Student: What is the target, and where does the binder sit?

Tutor: It is the transcription elongation factor NusA from Thermoprotei, possibly just one domain of it. A 66-residue minibinder pairs its third strand with an exposed target strand and rests its second helix against that strand and the following loop. The structures and all changes in binding here are predictions, not measurements.

Student: The target sequence is MKIPLDYICVKSGILCPRCQKLVDSGVVSNLDVEIMRLLLDIEENDPQFKFLKESTYIRAVQYGRMLVVILDIPNAVSQHLLARLGRVLADRLGGIKVRIVKNSRDLKSMVSQIVAPARIMGINTVWLPDGTVQHVIRMSRYDARLLPASMRDIEMLLSQLFKYHFRIRLV

The starting binder is GLPAVIVKDDHGNVVRIEDGVIEMIRNADEPPSEAFVEAAAEAARRYAPELGIPERTLRRFLESLQ

Modelled complex:
């Protein structure tokens, strides 16, 4: 797996000055260091996840009991295999919910992976009179019951991950 | 209330301008054309004063189209 820090630093947990500067500046979080270490260990010890060898680590965000890990994955990899990796990582982390997300420029694709098996109808942009901008995720009340966390936790997680203000609208 | 200004294309992309709010619906499968984007920007500039769109809201919307 390609990572934004030196492998030795991540594996040992002892950061050289360059890697420490990246963490201190906020380019890489302390959570990222831990998740990269776990994924490197999984890659080395579990042949079913050999796709990680050609993948690039992007970042992880946790809110509440839900963790999202974004990877740039050049190979065709099924959502079933990504879900399995998520379960393996969740077990290593004491049983929090983990979503492994294939990086995409399409915001709907990214959000859909995070909220599965809930489905979204779309994402609207709303420019409000106070000058704020909201991204409004439209979903049915049926799909809202399938969310992996509370609507508020999902909104907060997405807002941290994408630097946008998210709201879920039930239709 | 004041009438809404609505710009649509044949692909389900919509901009609605009403009572100080601009809302854009984008079809993820068929993104808006340049012609749709230009029409939405023109409508926003032309009708913003009449529809109660504050200057800051209009500016933010127009910047998003670039």
């Amino acid at each position: 797996m390609k990572i934004p820090l030196d492998y030795i630093c991540v594996k040992s947990g002892i950061l050289c000055p360059r890697c420490q500067k990246l963490v201190d500046s906020g380019v890489v979080s302390n959570l990222d260091v831990e998740i990269m270490r776990l994924l490197l260990d999984i890659e080395e010890n579990d042949p079913q996840f050999k796709f990680l060898k050609e993948s690039t680590y992007i970042r992880a965000v946790q809110y509440g009991r839900m963790l999202v890990v974004i990877l740039d994955i050049p190979n065709a990899v099924s959502q079933h295999l990504l879900a399995r990796l998520g379960r393996v990582l969740a077990d290593r982390l004491g049983g929090i919910k983990v979503r492994i997300v294939k990086n995409s420029r399409d915001l709907k694709s990214m959000v859909s992976q995070i909220v599965a098996p809930a489905r979204i109808m779309g994402i609207n942009t709303v420019w409000l009179p106070d000058g704020t901008v909201q991204h409004v995720i439209r979903m049915s009340r049926y799909d809202a019951r399938l969310l992996p966390a509370s609507m508020r936790d999902i909104e907060m997680l997405l807002s941290q991950l994408f630097k946008y203000h998210f709201r879920i609208r039930l239709v | 209330g004041l009438p809404a200004v609505i710009v649509k294309d044949d692909h389900g992309n919509v901009v609605r301008i009403e009572d100080g709010v601009i809302e854009m619906i984008r079809n993820a499968d068929e993104p808006p054309s340049e012609a749709f984007v230009e029409a939405a920007a023109e409508a926003a500039r032309r009708y913003a004063p009449e529809l109660g769109i504050p200057e800051r809201t209009l500016r933010r919307f127009l910047e998003s189209l670039q």

The first trial is Pro54Asp/Arg56Leu. Binder Pro54 rests on target Pro129, while Arg56 contacts target Asp130 and Gly131 and hydrogen-bonds to that loop's backbone. What happens?

Tutor: Predicted affinity is far lower, and no reliable pose emerges. Leucine cannot make arginine's side-chain hydrogen bonds, and aspartate may be unwelcome near Asp130, but the effects cannot be separated.

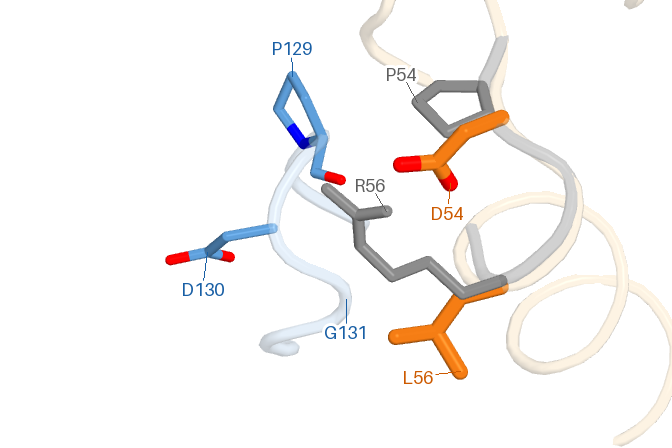
Pro54Asp/Arg56Leu near target Pro129, Asp130 and Gly131, with old side chains gray, new ones orange and target residues blue. In every panel, a dashed line is a polar contact in that particular model; the text goes by what most predictions agree on, which may be fewer bonds.

Student: What about Gly20Val? This binder loop glycine grazes target Trp127, Leu128 and Pro129.

Tutor: It gives much lower predicted affinity and no dependable pose. There may be no room for a side chain, or the loop may need backbone angles that favor glycine.

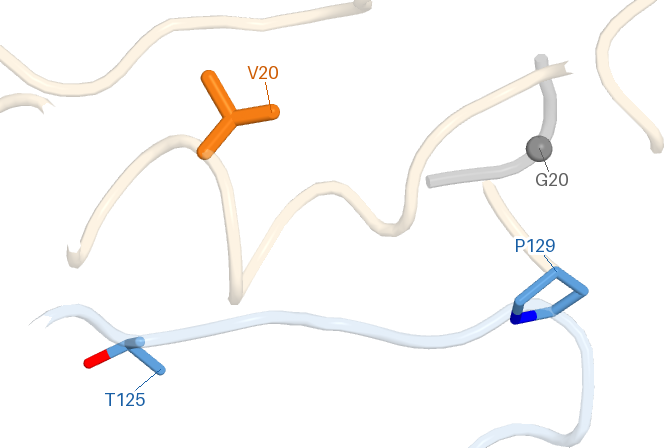
Gly20Val overlaid on the earlier pose, near target Thr125 and Pro129.

Student: Arg56Pro/Phe61Asn changes that loop-binding arginine and a phenylalanine lying against target Trp127.

Tutor: Predicted affinity is far lower, with the binder's placement uncertain. Proline could disturb the helix, and asparagine gives up an aromatic contact; either or both could be responsible.

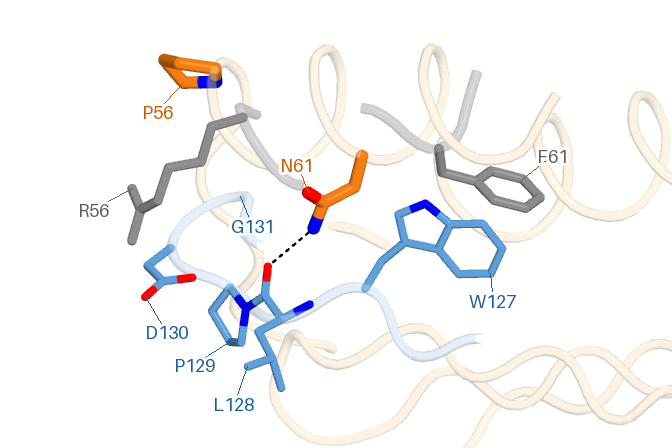
Arg56Pro/Phe61Asn beside target Trp127, Pro129 and Gly131.

Student: And Gly20Glu, at the glycine skimming the target's Trp127 to Pro129?

Tutor: Much lower predicted affinity, without a credible pose. A flexible, charged side chain fares like valine, suggesting that the trouble is losing glycine.

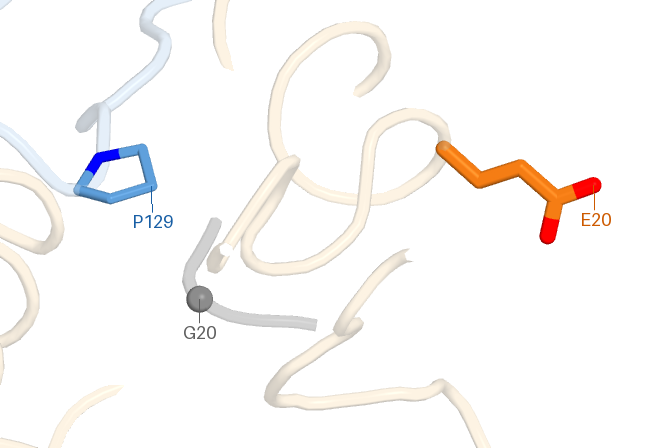
Gly20Glu overlaid on the earlier pose, near target Pro129.

Student: In Pro3Lys/Arg60Ala, the proline has no steady target contact, and the arginine hydrogen-bonds to the backbone of target Gly131.

Tutor: Predicted affinity is higher, making this the running best. Lys3 makes no steady contact either, and Ala60 only brushes target Trp127 and Gly131. Binder Val21 gains packing on target Val126 and Leu128, and binder Thr57 on Leu128. A smaller residue may let the helix settle closer, though neither substitution is tested alone.

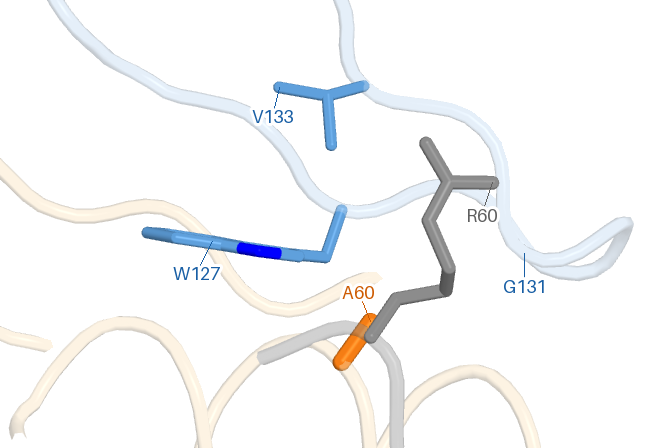
Arg60Ala near target Trp127, Gly131 and Val133.

Student: Does Glu38Arg matter? That glutamate, in the binder's first helix, has no regular contact with the target.

Tutor: Predicted affinity is about the same, so the running best stands. Arginine also stays clear, probably explaining why the charge reversal matters little.

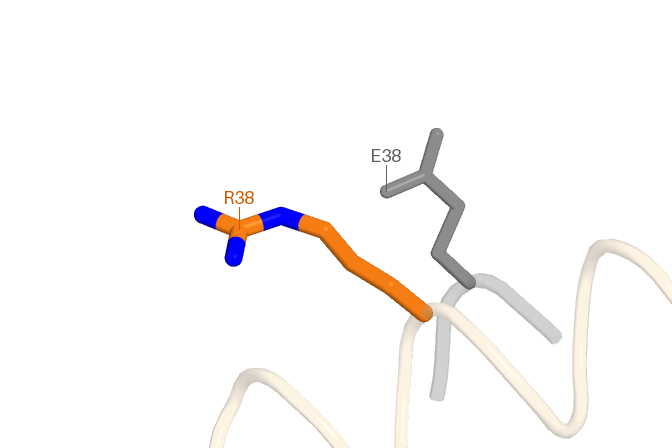
Glu38Arg, with no target residue close enough to draw.

Student: Thr57Asn changes a helix residue that packs on target Trp127 and Leu128 and hydrogen-bonds to the Leu128 and Pro129 backbone.

Tutor: Here predicted affinity is lower. Asparagine keeps the Trp127 contact and the bond to Leu128, but loses the Leu128 packing and the Pro129 bond. Binder Val21 also loses packing, despite some gains farther along the chain. Threonine's compact pairing of methyl and hydroxyl seems to fit better.

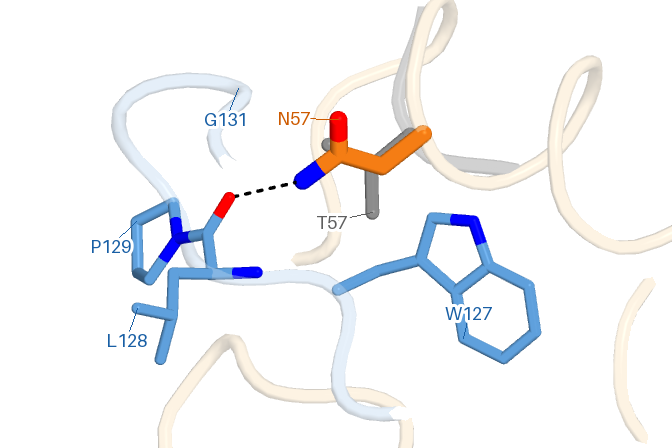
Thr57Asn near target Trp127, Leu128, Pro129 and Gly131.

Student: How about Arg26Glu? This arginine in the binder's third strand hardly reaches target Thr125.

Tutor: With higher predicted affinity, it becomes the running best. Glu26 forms a salt bridge with target Lys108, pairs its backbone with Ile123 and makes a backbone hydrogen bond to Arg138. Binder Asn27 now hydrogen-bonds to Arg138, while binder Ala28 packs on Ile120 and pairs with Met121's backbone. Binder Glu23 loses its contacts with target Asn124 and Arg169. Placing a negative charge by this positive patch probably lets the strand pairing extend.

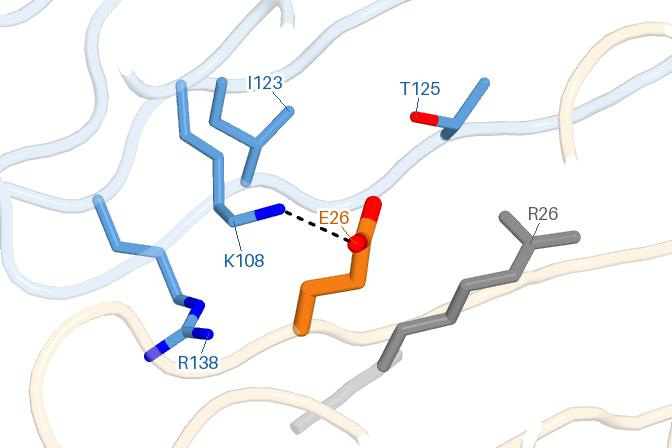
Arg26Glu among target Lys108, Ile123, Thr125 and Arg138.

Student: Glu30Pro alters a binder loop residue with no lasting target contact.

Tutor: Predicted affinity is higher, and the substitution joins the running best. Pro30 makes no steady contact, and binder Val21 and Glu23 lose packing on target Val126, so contacts do not explain the gain. Proline might stiffen the loop in a useful shape.

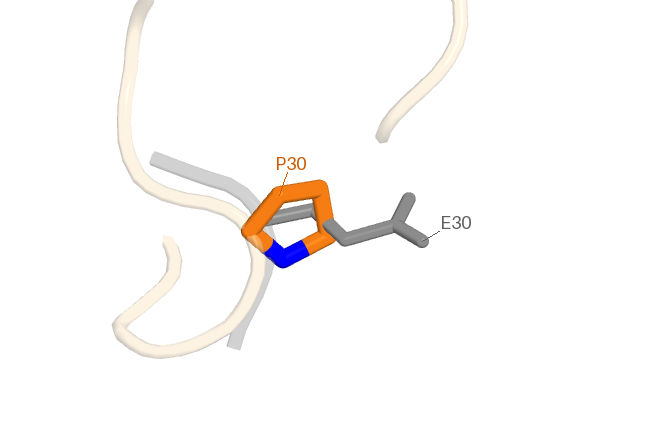
Glu30Pro, with no target residue near enough to show.

Student: What does Glu23Gln do, now that this strand glutamate only grazes target Thr125 and Val126?

Tutor: It leaves predicted affinity essentially unchanged and is not kept. Glutamine packs on Val126, and the charge appears dispensable.

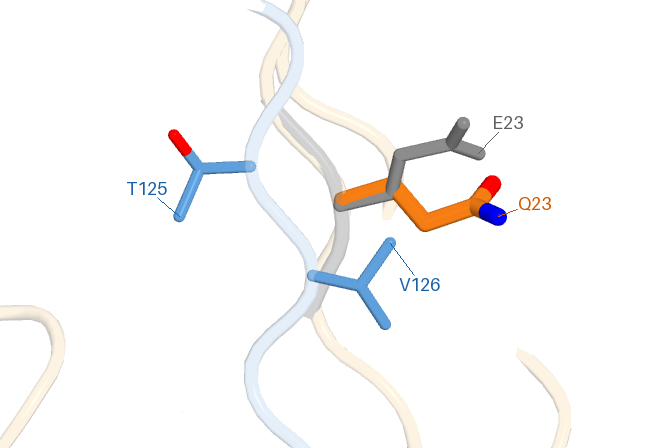
Glu23Gln beside target Thr125 and Val126.

Student: Asn27Asp replaces the asparagine that hydrogen-bonds to target Arg138.

Tutor: The result is lower predicted affinity. Aspartate forms a salt bridge with Arg138, but binder Glu26 loses its Lys108 salt bridge and its bonds to Ile123 and Arg138. Binder Val21 and Glu23 regain contacts, suggesting that the strand shifts, trading away its extended pairing.

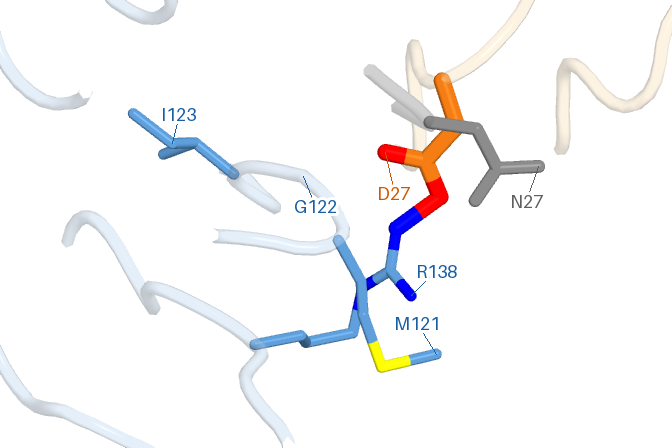
Asn27Asp near target Met121, Gly122, Ile123 and Arg138.

Student: And Gly20Ile? In the running best, the glycine just brushes target Pro129.

Tutor: Predicted affinity is far lower, and no convincing pose appears. The gains elsewhere apparently do not make this position more tolerant.

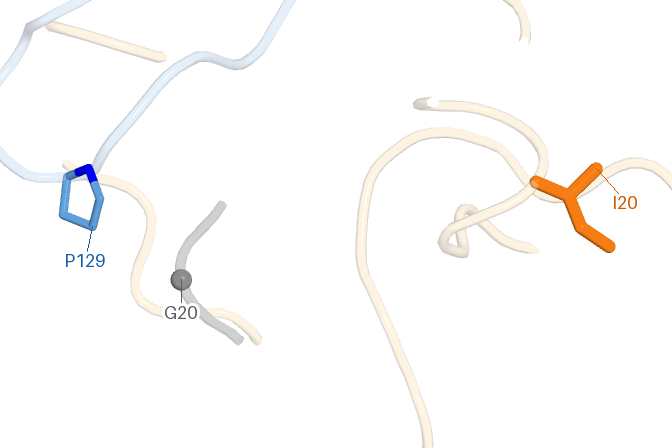
Gly20Ile overlaid on the earlier pose, near target Pro129.

Student: Gln66Glu changes the binder's C-terminal residue, which lightly touches target Arg105.

Tutor: There is no real change in predicted affinity, so glutamine stays. Glu66 gains a backbone hydrogen bond with Arg105, perhaps worth little at a mobile chain end.

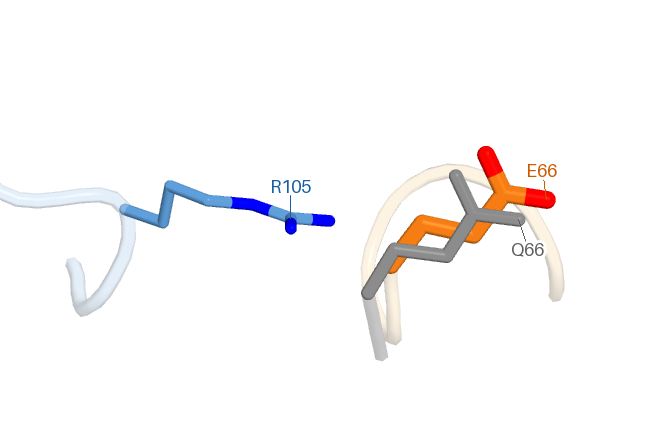
Gln66Glu beside target Arg105.

Student: What of Gly20Phe, putting a ring where glycine skims target Pro129?

Tutor: Far lower predicted affinity, with no trustworthy pose. Aromatic rings often stack on proline, but branched, charged and aromatic replacements all fare alike, pointing to tight space or backbone geometry.

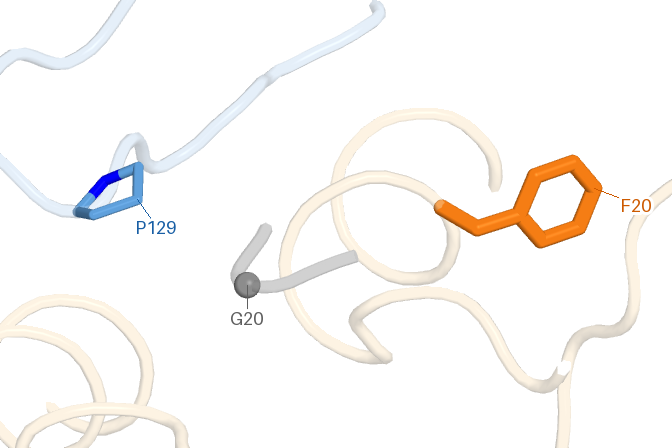
Gly20Phe overlaid on the earlier pose, near target Pro129.

Student: Ile25Val shortens a strand residue resting against target Asn124.

Tutor: Predicted affinity holds about level, and the running best is unchanged. Valine keeps that contact and, like isoleucine, suits a strand, so the extra carbon seems unimportant.

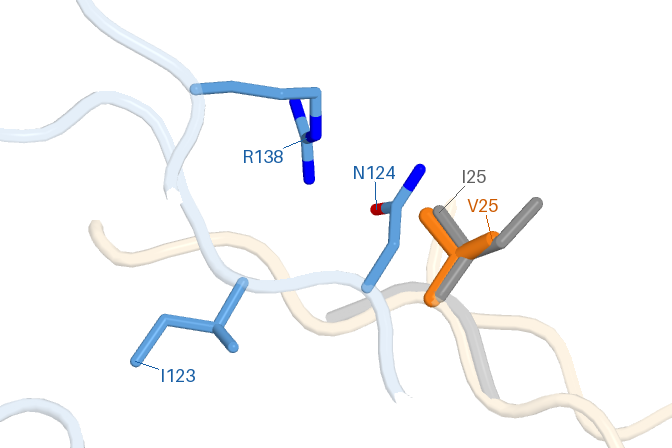
Ile25Val near target Ile123, Asn124 and Arg138.

Student: Glu23Asp shortens the glutamate lying loosely by target Thr125 and Val126.

Tutor: Predicted affinity is much lower, and the pose becomes unreliable. Since glutamine is tolerated, length or strand preference probably matters more than charge. Aspartate holds its carboxylate near the backbone and is a poor strand former.

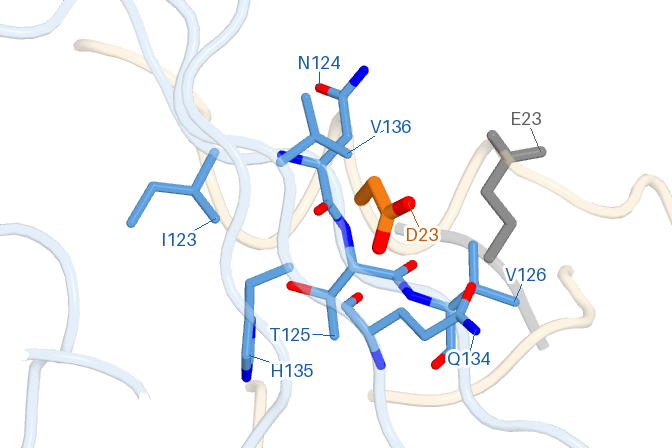
Glu23Asp overlaid on the earlier pose, near target Asn124, Thr125 and Val126.

Student: And Pro32Phe, at a binder loop proline in faint contact with target Lys108?

Tutor: This gives far lower predicted affinity. Phenylalanine finds no steady contact. Binder Glu26 loses its links to Lys108 and Ile123, and Asn27 its bond to Arg138, although Val21 and Glu23 regain contacts. Proline may shape the loop that holds this end of the strand in place.

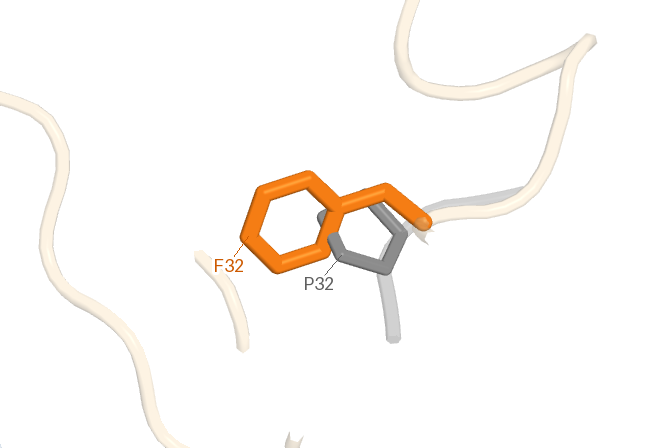
Pro32Phe, with no target residue close enough to draw.

Student: Which design is best overall?

Tutor: The one carrying Pro3Lys/Arg26Glu/Glu30Pro/Arg60Ala, with far higher predicted affinity than the start and a confidently modelled interface.

Its sequence is GLKAVIVKDDHGNVVRIEDGVIEMIENADPPPSEAFVEAAAEAARRYAPELGIPERTLRAFLESLQ

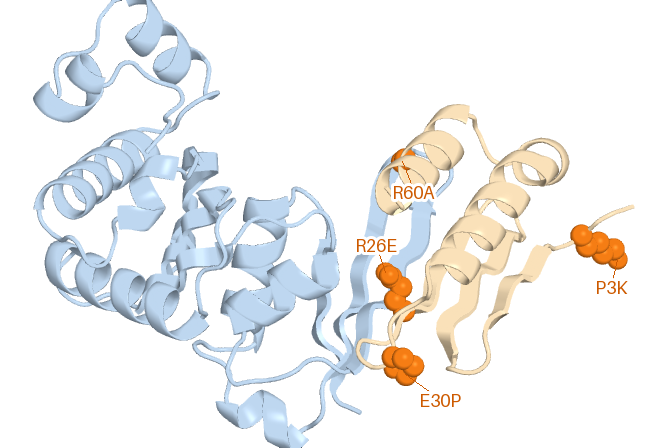
The final complex, with the target pale blue, the binder pale orange and side chains that differ from the start as orange spheres.

Student: So what does this target want from a binder?

Tutor: The predictions favor extended backbone pairing: binder Ile22, Met24, Glu26 and Ala28 with target Trp127, Thr125, Ile123 and Met121, respectively. Binder Ile22, Met24, Thr57, Phe61 and Ser64 gather around Trp127, giving it mostly nonpolar surroundings, while Pro54 and Arg56 meet the adjoining target loop.

For side chains, they favor an acidic residue at binder position 26 facing target Lys108, neutral asparagine at 27 by Arg138, threonine at 57, isoleucine or valine at 25, and glutamate or glutamine at 23. In the loops, they favor glycine at 20 and proline at 30 and 32, although these hardly touch the target, if at all. They weigh against replacing Gly20, putting aspartate at 23 or 27, or gaining a salt bridge at the expense of strand pairing.